# Side-chain swaps in a minibinder against a putative Nocardia endonuclease

A tryptophan on one of the target's helices presents its broad indole ring at the binding site, in a surface that also holds a second tryptophan and several arginines. The target is a putative endonuclease from Nocardia, and the binder is an 87-residue helical minibinder.

Target sequence: MGRRQWIPCTYIMADRPQGMLYVGATRNLVGRIWQHKNNVVPSYTRRHGIHTLVWYEAHATLENALLRERRLKGYSRPRKIALIEASNPDWDDLYRSLL

Starting design: SEYQKKVDKYIAEAKKVYEYAKNSPDRNPELLKVIELLIKQLEEIKKDPELYEKFKDELDEFIDPSGAPSEQVENLIGLAVVIAKHQ

Co-folded model of the target and the binder:
């Protein structure tokens, strides 16, 4: 549990339950989500107020996280929502649990 | 002073990243604040061997003095946030 913030992850952010979705990948989930939440970098999430971490998946390597990201970006919206709701039916912000 | 020399290298790297962020076209005040927080955390760690032992694995893994400052930003943010939570 404590190591998840330091391993490569694929993740999904949302602005609200069943709202606008953003798929990404990173080698440092804690740092990447902080940047999204604080509008640090020019990005889609900054422009659209997408600041809630609603799903993530750890991977052994960044390459695997990037491959998963590419596949998830190809999912239909209903399929992404189903993926999120399977583990996070209430669309809770998972960021605090990473800390 | 062996660990203190190592922490001095980490402070130097954090300062390089701070200057990179300050000179960025998108000079984000929150980013500058979090890097300043990390620098203060490292100064306290330098003074306290028990704090160093507590965080040494994270410091050693996520601060790379040979890396480009732009590549370090995300890791330094993560360190600052985690250290603040567990201090």
């Amino acid at each position: 549990m404590g190591r998840r913030q330091w391993i490569p992850c694929t993740y999904i952010m949302a602005d609200r339950p069943q709202g606008m979705l953003y798929v990404g990948a990173t080698r440092n989930l804690v740092g990447r989500i902080w940047q999204h939440k604080n509008n640090v970098v020019p990005s889609y999430t900054r422009r659209h107020g997408i600041h809630t971490l609603v799903w993530y998946e750890a991977h052994a390597t960044l390459e695997n996280a990037l491959l998963r990201e590419r596949r998830l970006k190809g999912y239909s919206r209903p399929r992404k929502i189903a993926l999120i709701e399977a583990s996070n039916p209430d669309w809770d912000d998972l960021y605090r649990s990473l800390l | 002073s062996e660990y203190q020399k190592k922490v001095d290298k980490y402070i130097a790297e954090a300062k390089k990243v701070y200057e990179y962020a300050k000179n960025s076209p998108d000079r984000n005040p929150e980013l500058l604040k979090v890097i300043e927080l990390l620098i203060k955390q490292l100064e306290e760690i330098k003074k306290d061997p028990e704090l160093y032992e507590k965080f040494k694995d994270e410091l050693d893994e996520f601060i790379d003095p040979s890396g480009a400052p732009s590549e370090q930003v995300e890791n330094l943010i993560g360190l600052a946030v985690v250290i603040a939570k567990h201090q």

All structures and outcomes here are computed, so changes in binding are predictions with no laboratory measurement behind them. Each trial makes one swap in the working design, the best variant up to that point.

## 1. L31K

Leu31, on binder helix 2, rests against target Val40 and is swapped for lysine. The variant ranks far worse than the starting design and is dropped. It has no reliable modelled placement, probably because a charged side chain is a poor partner for nonpolar valine.

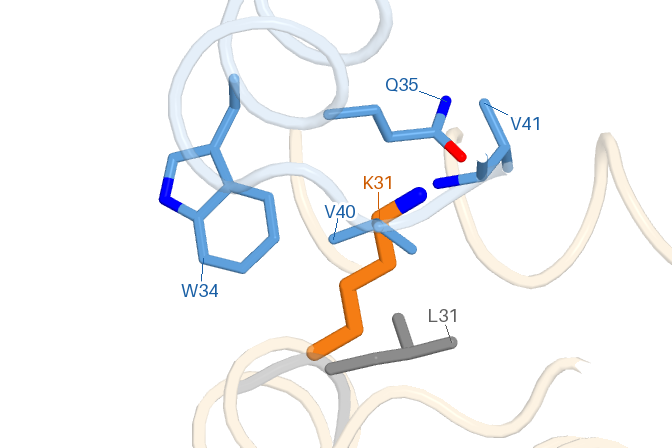
L31K overlaid on the earlier pose near target Trp34 and Val40, with the old side chain gray, the new one orange and target residues blue. These views use one predicted model apiece and draw its polar contacts as dashes; a bond that most other predictions lack is treated as absent in the text.

## 2. N28Y

Tyrosine replaces binder Asn28, a loop residue that touches target Val40 and hydrogen-bonds to the backbone of target Asn39. The ranking hardly moves, and the starting design stays. Tyr28 keeps the valine contact and bonds to target Arg46 instead, which may be an even trade.

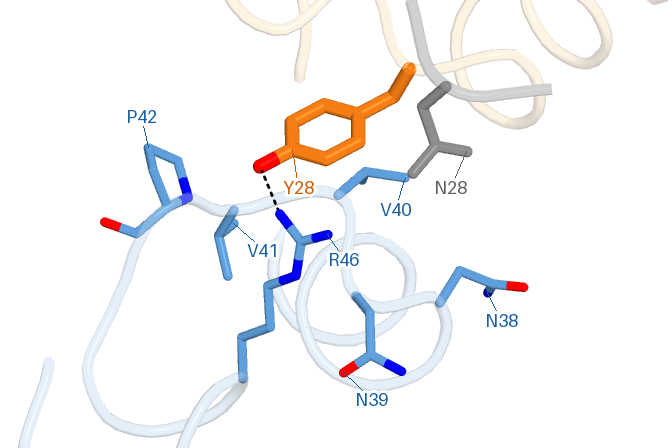
N28Y with target Asn39, Val40 and Arg46.

## 3. V73T

Val73, on binder helix 4, only grazes target Gln35 and becomes the similarly sized but polar threonine. The variant ranks about level and is not kept. Thr73 makes no lasting target contact, suggesting that this position contributes little to the interface.

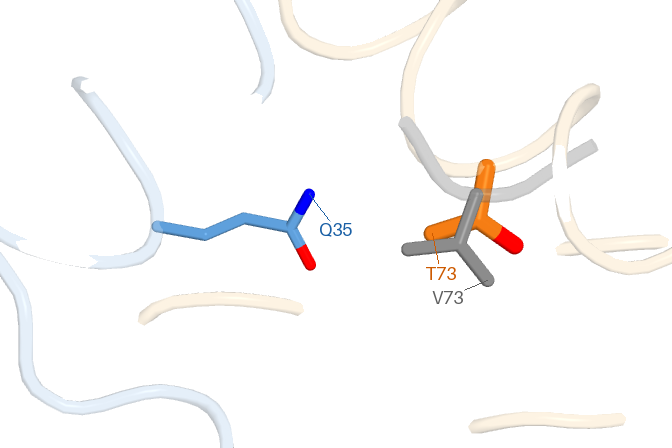
V73T beside target Gln35.

## 4. F62Q

Phe62, on binder helix 3, lies against target Trp6 and is swapped for glutamine. This variant outperforms the start in silico and becomes the working design. Gln62 still meets the tryptophan and adds a hydrogen bond to target Asn28. Its amide likely suits a spot that offers both a ring and a polar partner.

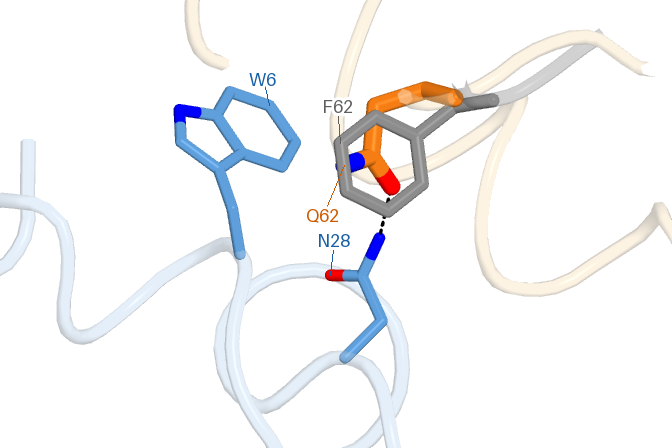
F62Q with target Trp6 and Asn28.

## 5. V81A

Alanine replaces Val81 of binder helix 4, which nestles among target Val30, Trp34 and Leu99. The result ranks far worse, so valine stays. No dependable complex is predicted, and the loss of two methyl groups plausibly leaves this hydrophobic patch underfilled.

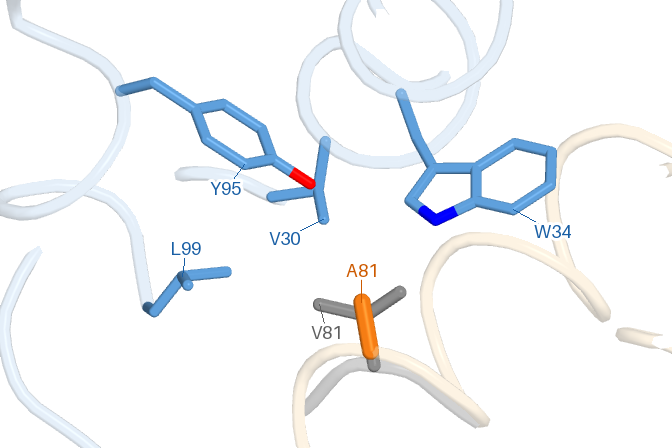
V81A with target Val30, Trp34 and Leu99.

## 6. Q62K

Binder Gln62, which touches target Trp6 and bonds to target Asn28, is changed to lysine. The variant underperforms heavily in silico and is discarded. Its position on the target is uncertain. Since both phenylalanine and glutamine are accommodated here, the positive charge is the likely problem.

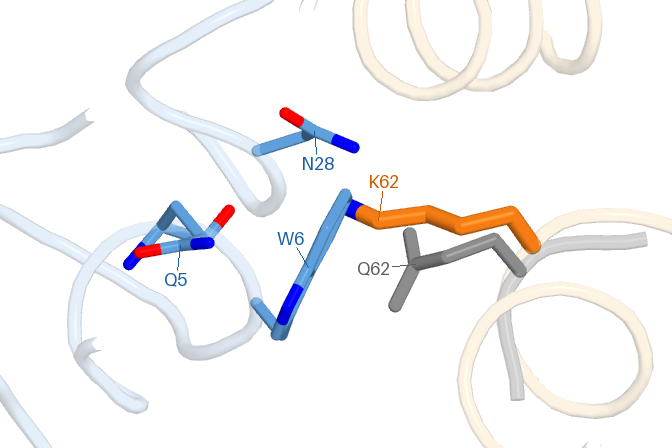
Q62K overlaid on the earlier pose near target Trp6 and Asn28.

## 7. E30Q

Glu30, on binder helix 2, leans on target Trp34 and is swapped for its neutral counterpart, glutamine. The two designs rank about equally, and glutamate remains. Gln30 only brushes target Trp34 and Asn38, so neither the charge nor the closer contact seems important.

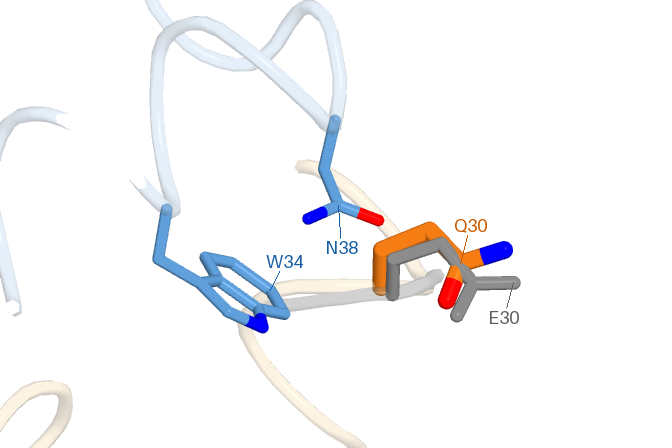
E30Q with target Trp34 and Asn38.

## 8. E58L

Leucine takes the place of Glu58, which contacts target Trp6 from binder helix 3. Performance in silico is essentially unchanged, and the swap is not adopted. Leu58 reaches target Met1 as well as Trp6, but the extra nonpolar contact apparently brings no net benefit.

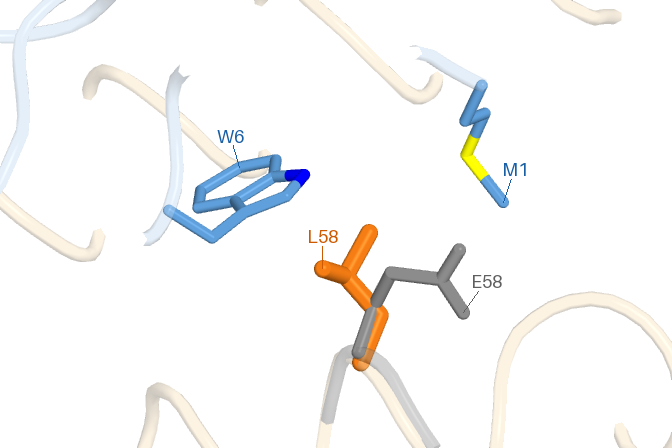
E58L with target Met1 and Trp6.

## 9. N28R

Binder Asn28, which in the working design rests on target Val40, becomes arginine. This ranks far worse and is set aside, with no trustworthy pose predicted. Bulky tyrosine is tolerated here, so charge is a likelier cause than size, perhaps through repulsion from target Arg46.

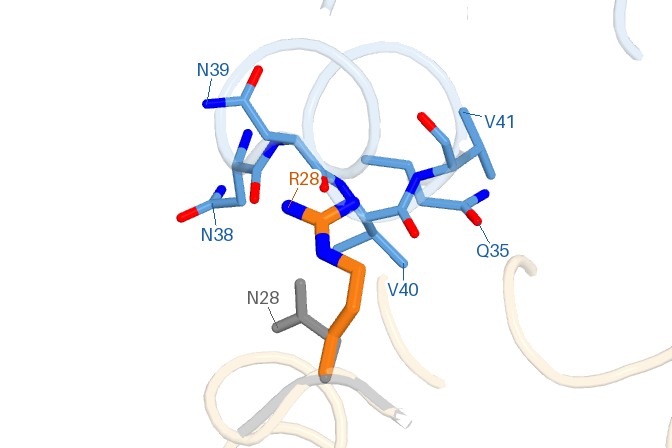
N28R overlaid on the earlier pose near target Asn39 and Val40.

## 10. I77L

Ile77, on binder helix 4, sits against Gly31, Trp34 and Gln35 of a target helix and is swapped for its isomer leucine. The variant underperforms by a wide margin in silico, and isoleucine stays. The complex cannot be modelled with confidence. As size and hydrophobicity are nearly conserved, the fit over the target glycine probably depends on where the side chain branches.

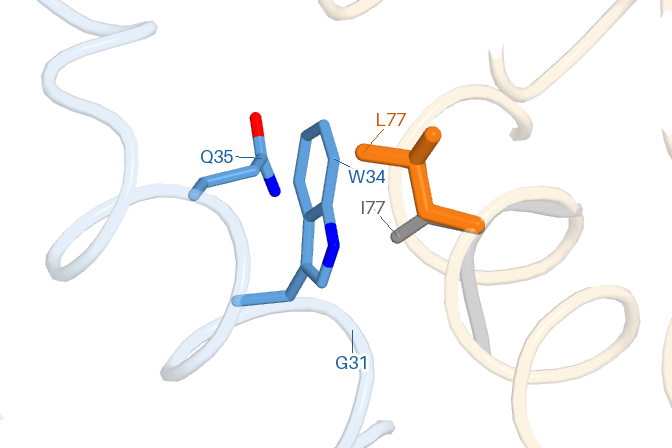
I77L overlaid on the earlier pose with target Gly31, Trp34 and Gln35.

## 11. I77N

The same binder Ile77, covering target Gly31, Trp34 and Gln35, now becomes asparagine. It too ranks far worse than the working design and is dropped. Again no reliable pose emerges. Asparagine is polar and, like leucine, lacks a branch at the beta carbon, consistent with a need for isoleucine's shape.

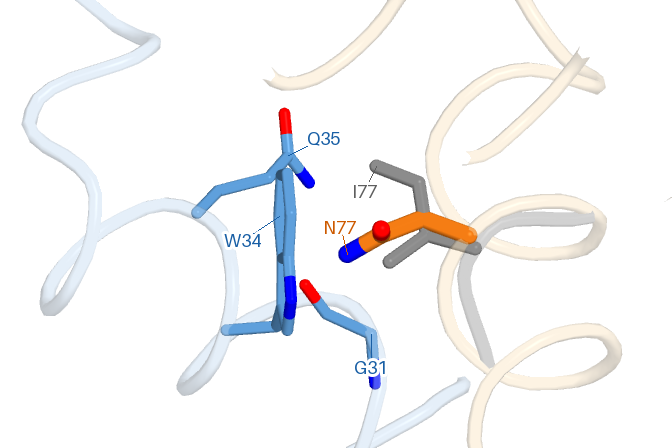
I77N overlaid on the earlier pose with target Gly31, Trp34 and Gln35.

## 12. E74S

Serine replaces Glu74 of binder helix 4. On the target, this glutamate forms a salt bridge with Arg32, hydrogen-bonds to Thr26 and Gln35, and touches Asn28 and Gly31. The variant ranks worse and is not kept. Ser74 retains only the Gly31 contact and the Gln35 bond, presumably because a short, neutral side chain can neither span this polar cluster nor pair with the arginine.

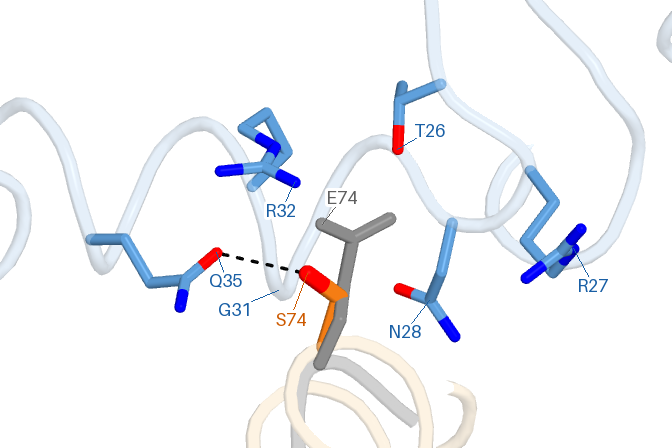
E74S with target Thr26, Gly31, Arg32 and Gln35.

## 13. G67L

Gly67, in a binder loop, has no consistent target contact and is swapped for leucine. The variant ranks better and becomes the working design, carrying F62Q with it. Leu67 also lacks a stable contact, but binder Leu79 now meets target Trp6. Binder Glu74 gains packing and a backbone hydrogen bond at target Arg27, while giving up some contacts with target Asn28, Arg32 and Gln35. A less flexible loop may reseat helix 4, though the contacts alone do not explain the gain.

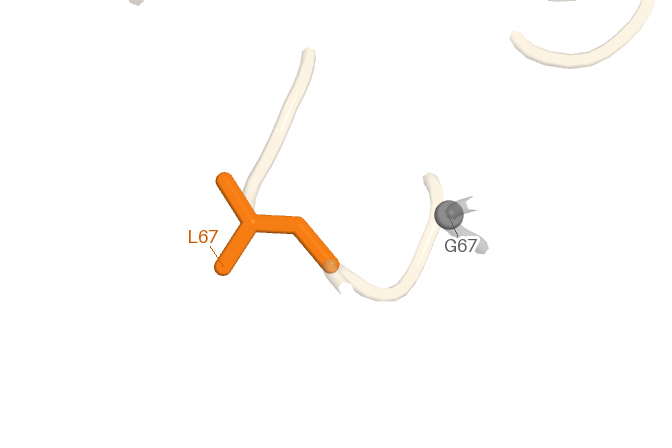
G67L, with no target residue near enough to be drawn.

## 14. E58F

Binder Glu58, now touching target Met1 and Trp6, is changed to phenylalanine. The ranking holds about steady, leaving the working design as it is. Phe58 meets the same two residues. As with leucine, greater hydrophobicity seems to offer no advantage here.

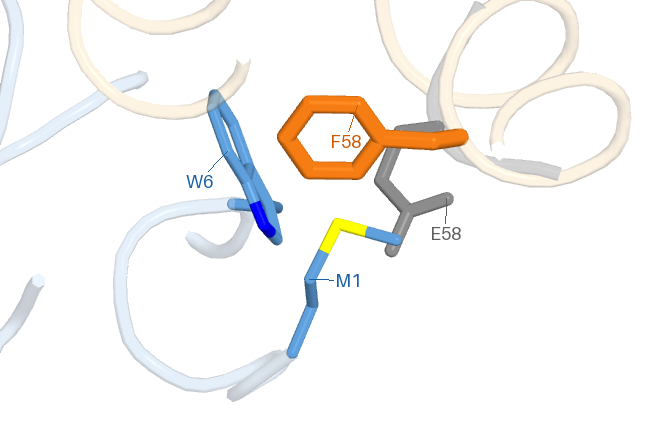
E58F with target Met1 and Trp6.

## 15. D57R

Asp57, on binder helix 3, makes no persistent target contact and is swapped for arginine, reversing its charge. The variant greatly outperforms the working design in silico and replaces it. Arg57 lies against target Arg3, a pairing of like charges that does not itself explain the result. Elsewhere, binder Glu58 and Glu71 gain salt bridges to target Arg3 and Arg27 respectively, and binder Gln62 bonds to the backbone of target Trp6. The benefit may come from these indirect changes.

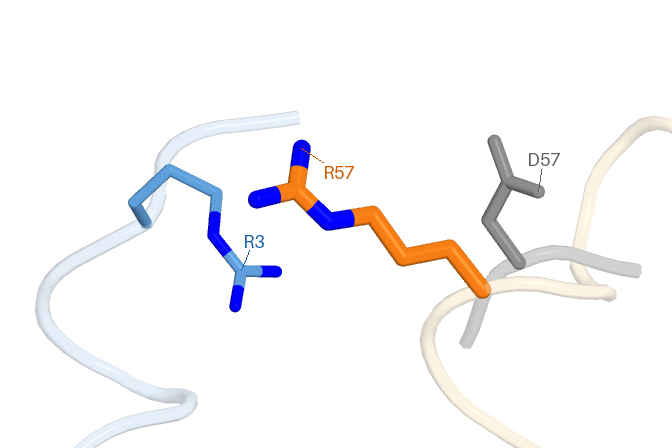
D57R beside target Arg3.

## 16. L31Y

Tyrosine replaces binder Leu31, the partner of target Val40. This variant ranks far worse, and leucine is retained. Tyr31 still touches the valine, but contacts shift elsewhere: binder Leu67 and Glu74 lose interactions with target Arg27, binder Leu79 leaves target Trp6, and binder Glu74 and Asn75 gain contacts with target Asn28. The larger ring may displace the binder. Together with the lysine result, this suggests a need for a compact aliphatic side chain.

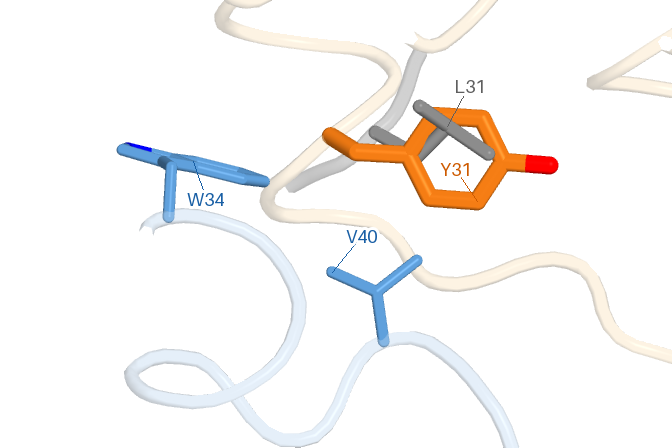
L31Y with target Trp34 and Val40.

## The final design and what the target favors

The best design overall combines F62Q, G67L and D57R. It ranks far better than the start, and its interface is predicted with confidence.

Final design: SEYQKKVDKYIAEAKKVYEYAKNSPDRNPELLKVIELLIKQLEEIKKDPELYEKFKRELDEQIDPSLAPSEQVENLIGLAVVIAKHQ

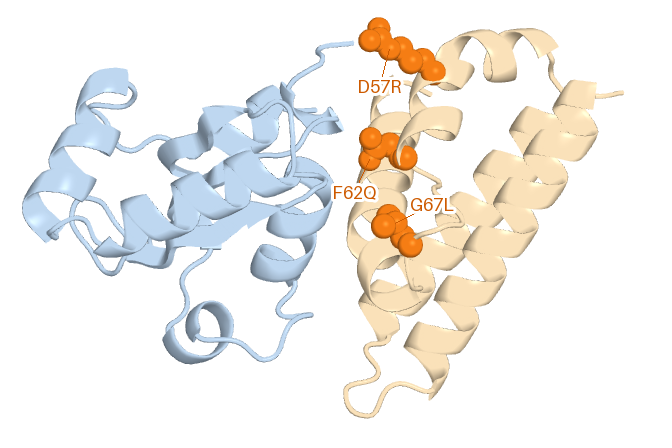
The whole final complex, with the target pale blue, the binder pale orange and the side chains from F62Q, G67L and D57R as orange spheres.

The predictions favor a closely fitted aliphatic core: binder Ile77 over target Gly31 and Trp34, binder Val81 among target Val30, Trp34 and Leu99, and binder Leu31 against target Val40. Every swap tried at these positions carries a large predicted penalty, even isoleucine to leucine.

Around that core, they favor polar side chains with enough reach. Binder Glu74 pairs with target Arg32 and Thr26, while neutral binder Gln62 serves both target Trp6 and Asn28. In the final model, binder Glu58 and Glu61 pair with target Arg3, and binder Glu71 with target Arg27. Binder Arg57 and Leu67 are also preferred, possibly for their effects on other contacts, although Leu67 does rest on target Arg27 in the final complex.

The swaps tried at binder positions 30, 58 and 73 make little computed difference, though those at 58 precede its salt bridge. The predictions argue against reshaping the aliphatic core, shortening binder Glu74, or placing a positive charge at binder position 28, 31 or 62.